Mutational analysis of a nanobody designed against a SnoaL-like protein

The target was a SnoaL-like domain-containing protein from Pseudomonadota.

Target sequence: MPDTETSTAAEPDYDRLLRANLDRVFNERDAGKRAAALDELFVDEPVMYEPNDVVRGRAAIADVAGKLLEQFGPTFRFSPAGVAVGHHGLGTLRWEAGPDGGPVAVTGTDVAEMVGGRIARLWVLLNPPST

Starting nanobody sequence: EVQLVESGGGLVQPGGSLTLSCAASGFTVGDGFMAWYRQAPGKKRELVAGISTEDGTYYMDSVKGRFTISRDNAKNSVYLQMNSLRAEDTAVYYCAALDLSSASFTFYWGQGTLVTVSS

Computed backbone of the complex, before any changes:
Amino acid sequence: MPDTETSTAAEPDYDRLLRANLDRVFNERDAGKRAAALDELFVDEPVMYEPNDVVRGRAAIADVAGKLLEQFGPTFRFSPAGVAVGHHGLGTLRWEAGPDGGPVAVTGTDVAEMVGGRIARLWVLLNPPST
Amino acid sequence: EVQLVESGGGLVQPGGSLTLSCAASGFTVGDGFMAWYRQAPGKKRELVAGISTEDGTYYMDSVKGRFTISRDNAKNSVYLQMNSLRAEDTAVYYCAALDLSSASFTFYWGQGTLVTVSS
């Protein structure tokens, strides 16, 4: 009997994957460690959609993350704002960013399409400032 | 077009004070995270102070208690009051804005103003 209802079955651990993306890619200042994390967490040819750009490939995503961290300086970090939720290969995680120990400078949501338990497409959505 | 224009830099003796000003045009300073960065020769640019849209503030450890960031929405400006200045505070100071009003991850920089602390 084909097991079609369960054969795509095991949902990836959306919270683990999306938190790992924040911590091991977008908070990681060591370029070698960041590249290794991308190899583990992303498909071979991922796409990241930012508000003003489309970034294609693991190496390009790593470069964008590194440049962003350089621009913000050594104390800036991204932190999860709650638990990721997802189903059917789409996961979401809200996040906050700012200087460590300081105020929240920006908030957003990562939306990711997962293929084979890895991130295939990642939308980075920024929130406008409150009121 | 967004512009940030710094002023107030100059030569000051150790222990002295300066007030840096940053006048913004092309966006409202209350709509973004506003910050002062500095860069000394041969050093990386570092975040000195920041102020959030909710008026939360950040200061790097070496300037806490000596520097104060503030925002004046009526003048669309941000200030850095620098007291008890030390030689190691010598740097080019940059006003920076993370403009969130368009839901865009856009970071704007001023041209910088030089602060020299020397006797």

All structures and effects on binding described here came from computation, and none was measured experimentally.

1. The first design introduced F107→A into CDR3 of the starting nanobody (residues are numbered sequentially along each chain). The phenylalanine had rested against Q71 and F72 in a target helix. Predicted affinity fell sharply, and the starting sequence remained the working design. The mutant could not be placed reliably on the target, probably because a methyl group was too small to cover this patch.

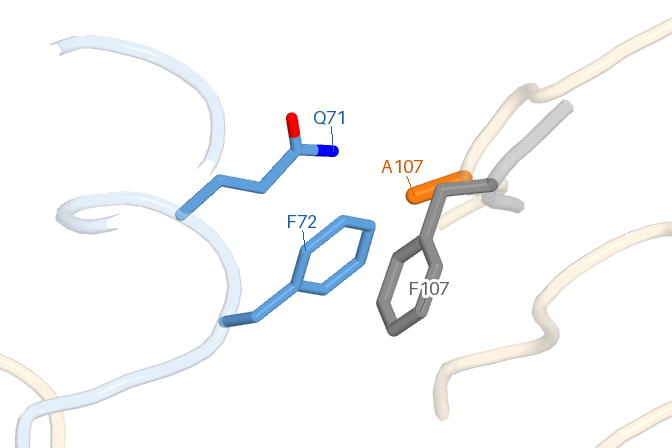
Binder mutation F107→A, with the old side chain in gray, the new one in orange, and target residues Q71 and F72 in blue. Each close-up shows one of several predicted models, with close polar atoms joined by dashes; the description keeps to bonds found in a majority of the models.

2. The mutation Y58→F removed the hydroxyl from a CDR2 tyrosine that lay against target loop residues P99, G102 and P103. Computed binding went down. The ring kept the same partners, while a hydrogen bond between binder E54 and target S130 disappeared. The hydroxyl may have helped to position CDR2, although the local contacts did not explain the decline.

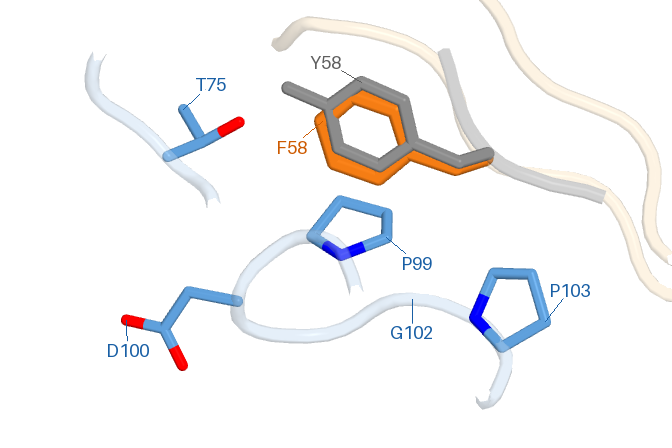
Y58→F in the binder, shown with target residues T75, P99, D100, G102 and P103.

3. In CDR3, L100→R put a charged side chain in place of a leucine that touched target V106 and P129. Predicted binding was essentially unchanged, and leucine was retained. Arginine preserved both contacts and hydrogen-bonded to the target backbone at N127 and P128, but binder E54 lost its bond to target S130, and binder F107 its contact with target Q71. These gains and losses may have cancelled out.

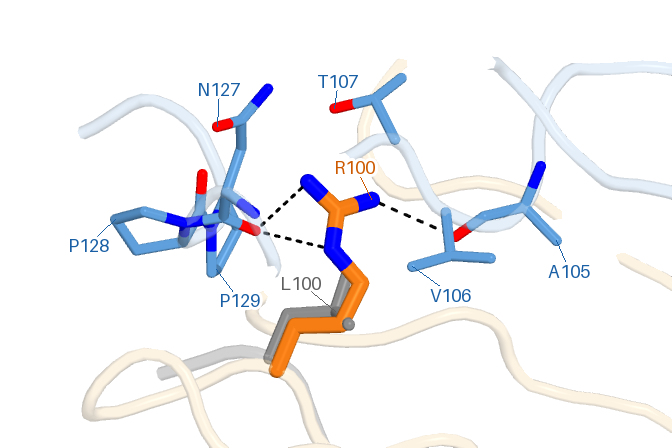
Binder mutation L100→R near target residues V106, N127, P128 and P129.

4. Binder L98, also in CDR3, contacted both the helical F72 and the strand residue V106 of the target. The design carrying L98→F underperformed in silico. Phenylalanine reached the same residues and gained no new partner, which suggested that its larger, rigid ring fitted the space less comfortably than leucine.

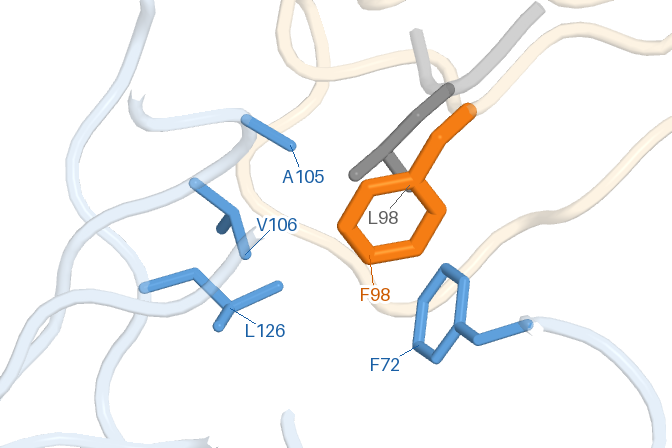
Close-up of binder L98→F with target residues F72, A105, V106 and L126.

5. At the same position, L98→V shortened the side chain that bridged target F72 and V106. Predicted binding was greatly reduced, so L98 stayed. No dependable bound structure emerged. Valine, which branches close to the backbone, may have lacked the necessary reach; together with the phenylalanine result, this implied that shape mattered here as well as hydrophobicity.

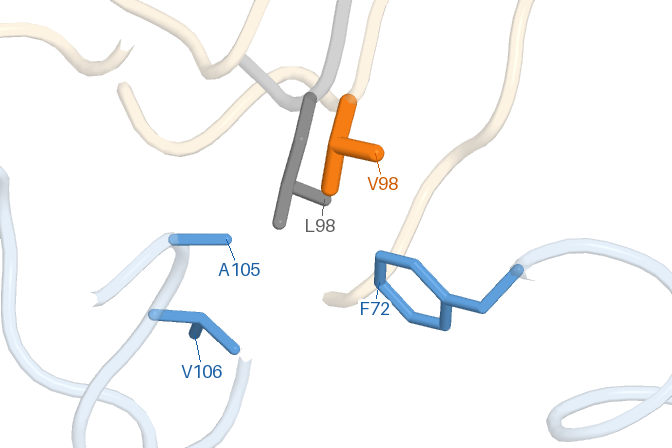
Binder mutation L98→V beside F72, A105 and V106 of the target.

6. The mutation A103→I enlarged a CDR3 residue that only grazed target P51 and L126. Computed binding stayed about level, and the mutation was not adopted. Isoleucine made only marginal contact with P51, so its extra nonpolar surface apparently found little to bury itself against.

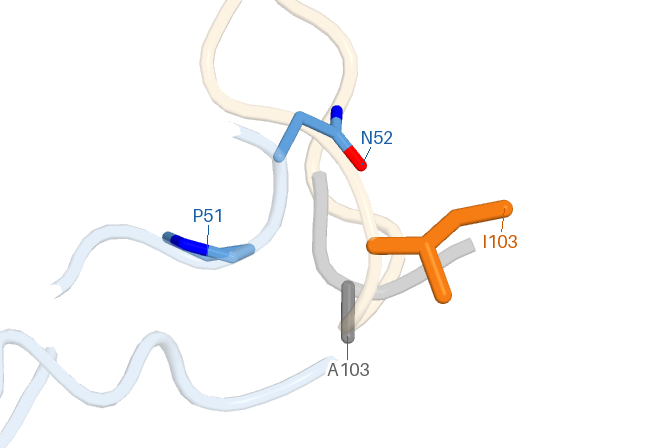
A103→I near target residues P51 and N52, with the earlier binder superimposed on the new pose.

7. The neighbouring binder residue, S104, formed a hydrogen bond with N52 in a target loop. The mutation S104→I was predicted to impair binding. Isoleucine, whose side chain cannot form such a bond, leaned on target P51 instead. That nonpolar contact seemed a poor exchange for the polar one.

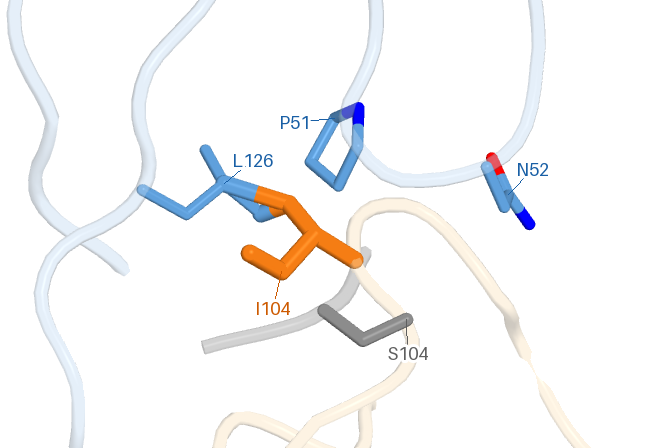
Binder mutation S104→I with target residues P51, N52 and L126.

8. In CDR1, F33→T replaced an aromatic ring that sat against target P99 and A105 with a small polar side chain. Predicted affinity dropped steeply. The position of the binder on the target became uncertain, leaving no new contacts to interpret. Aromatic rings often stack favourably on proline, and threonine probably could not supply a comparable surface.

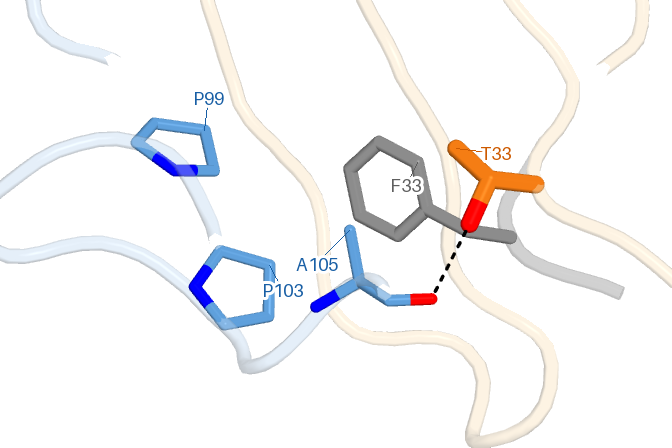
F33→T in the binder, alongside target residues P99, P103 and A105.

9. The mutation L100→I shifted the branch point of the CDR3 side chain that met target V106 and P129. This design performed about as well in silico as the working design, which was kept. Isoleucine touched the same residues, as arginine had. The site therefore appeared to accept aliphatic carbon in several shapes.

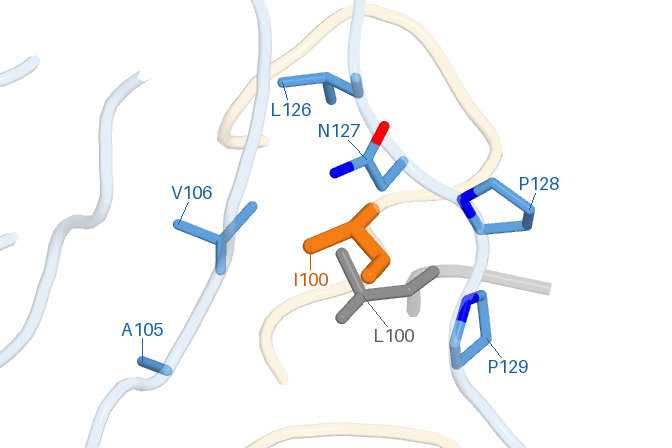
Binder mutation L100→I beside target A105, V106 and the stretch from L126 to P129.

10. With F33→H, the CDR1 ring lying on target P99 and A105 was exchanged for an imidazole. Computed binding went down markedly, and phenylalanine remained. As with threonine, the complex could not be modelled with confidence. Aromatic character alone seemed insufficient, and the larger, less polar face of phenylalanine was the likely advantage.

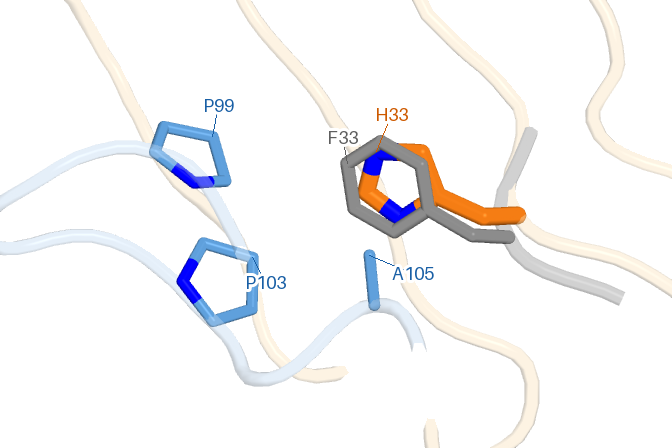
Close-up of binder F33→H with P99, P103 and A105 of the target.

11. The mutation F107→L substituted a branched aliphatic side chain for the CDR3 ring that contacted target Q71 and F72. Predicted affinity rose, and this became the working design. Leucine kept both contacts; elsewhere, binder D31 came to rest on target P129, and binder E54 lost its hydrogen bond to target S130. Leucine may have fitted the helix better while still covering it, allowing the binder to settle somewhat differently.

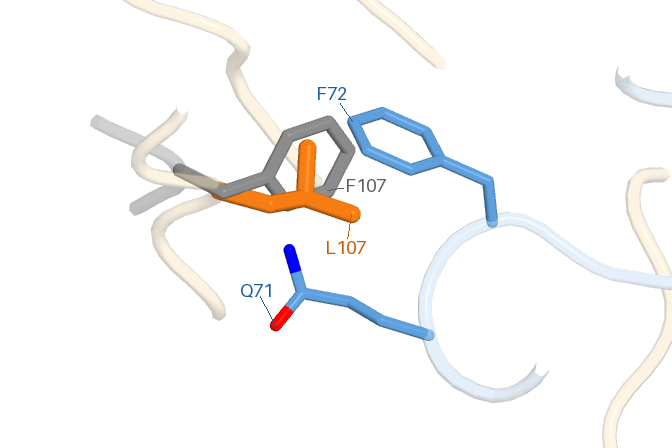
Binder mutation F107→L next to target residues Q71 and F72.

12. In the new working design, L107→H placed a polar ring where leucine met target Q71 and F72. The mutation was predicted to impair binding severely. Histidine hydrogen-bonded to Q71 and still touched F72, but binder D31 separated from target P129, and binder F105 from target F78. The new bond presumably did not repay the cost of partly burying a polar group and loosening the packing elsewhere.

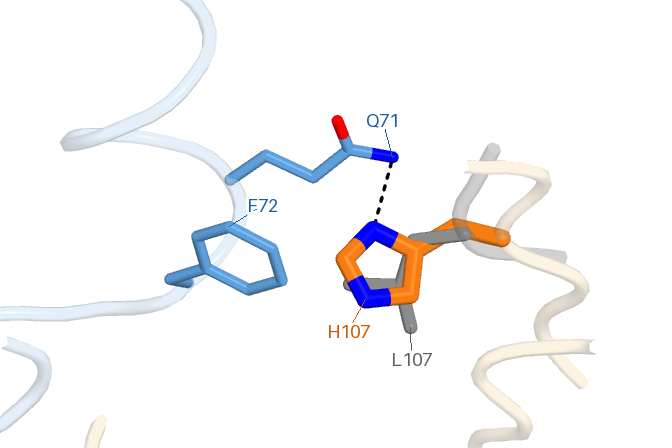
L107→H in the binder, drawn with target Q71 and F72.

13. The mutation E54→L removed a negative charge from CDR2, at a position that only brushed target S130 in the working design. This design underperformed by a wide margin in silico, and glutamate was kept. Leucine made equally little contact with S130, so the contacts did not account for the result. An exposed hydrophobic group or the loss of longer-range electrostatic attraction might have contributed.

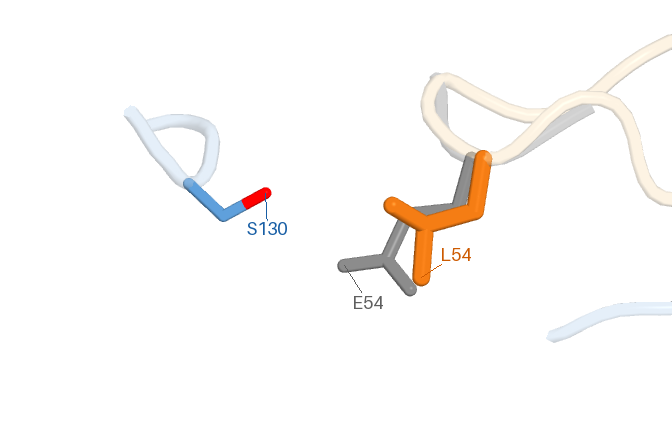
Binder mutation E54→L and target residue S130.

14. With L107→Y, a phenol ring replaced the binder leucine that lay against target Q71 and F72. Predicted binding was strongly reduced, and L107 was retained. No trustworthy binding arrangement was obtained. Since phenylalanine and histidine had both fared worse than leucine, tyrosine may have combined the drawbacks of a bulky ring and a polar group.

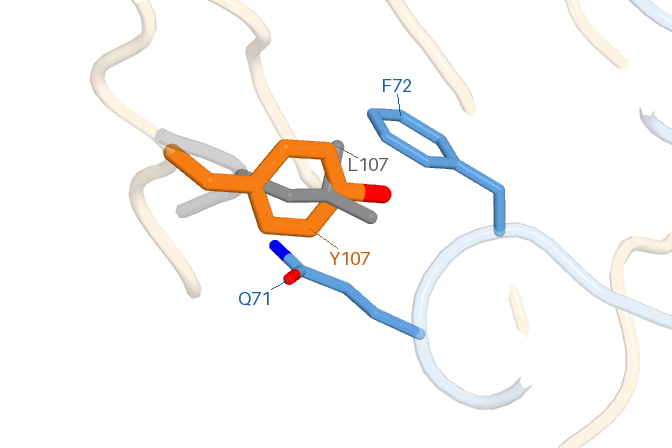
Close-up of binder L107→Y with Q71 and F72 of the target.

15. The mutation F105→L altered a CDR3 residue that, in the working design, contacted a hydrophobic cluster formed by target L68, F78, W95 and L126. Computed binding went up, and the mutation was carried forward. Leucine kept L68, F78 and L126 as partners and exchanged W95 for target V106. The backbones of binder L105 and L107 both gained hydrogen bonds to target Q71, while binder S101 and A103 settled against target P129 and P51, respectively. The smaller side chain plausibly let CDR3 sit closer to the target without abandoning the cluster.

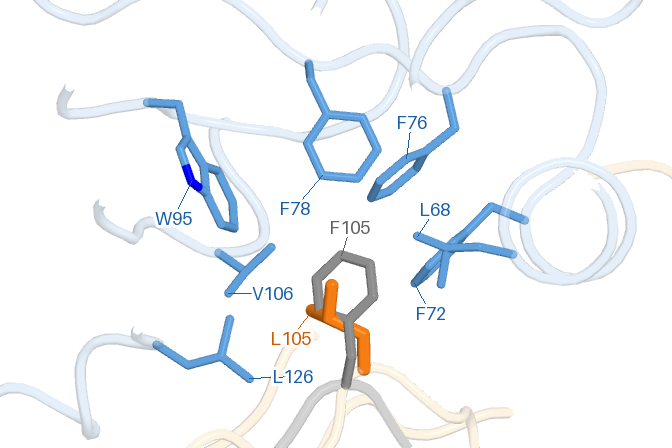
Binder mutation F105→L among target residues L68, F72, F76, F78, W95, V106 and L126.

The best design overall combined F107→L and F105→L. Its predicted binding was far better than that of the starting nanobody, and its interface was modelled with confidence.

Final sequence: EVQLVESGGGLVQPGGSLTLSCAASGFTVGDGFMAWYRQAPGKKRELVAGISTEDGTYYMDSVKGRFTISRDNAKNSVYLQMNSLRAEDTAVYYCAALDLSSASLTLYWGQGTLVTVSS

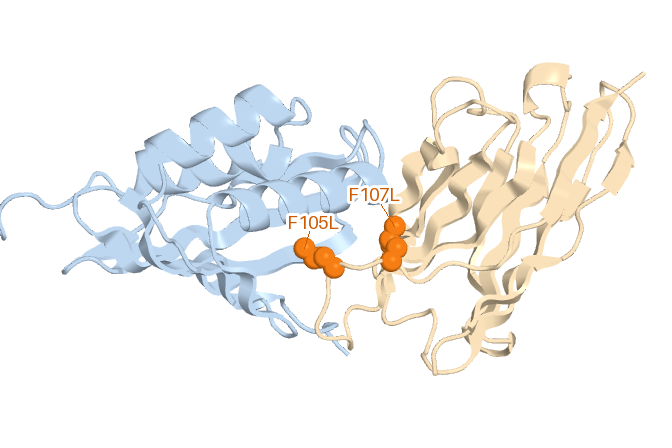
The whole final complex, with the target in pale blue, the binder in pale orange, and the mutated binder side chains L105 and L107 as orange spheres.

Taken together, the predictions favoured a binder that covered the nonpolar surface around target L68, F72, F78, V106 and L126 with medium-sized aliphatic side chains from CDR3. Leucine was preferred to phenylalanine at binder positions 98, 105 and 107, and in the best model the CDR3 backbone also hydrogen-bonded to target Q71. Going smaller, to valine at 98 or alanine at 107, was heavily penalised, as were the polar rings of histidine and tyrosine at 107.

On the target loop containing P99 and P103, by contrast, the predictions favoured the original aromatic residues: phenylalanine over threonine or histidine at binder position 33, and tyrosine over phenylalanine at 58. Binder framework residues Y37 and L47 contacted target F72 and P99, respectively, but were not varied. Binder position 100 tolerated isoleucine or arginine, and 103 tolerated isoleucine, without predicted gain. The predictions also favoured keeping binder E54 and S104 over hydrophobic replacements, even though neither retained its initial hydrogen bond in the final model. Added bulk or an extra side-chain hydrogen bond never raised predicted affinity in these designs; the gains appeared to come from a better fit of nonpolar side chains already at the interface.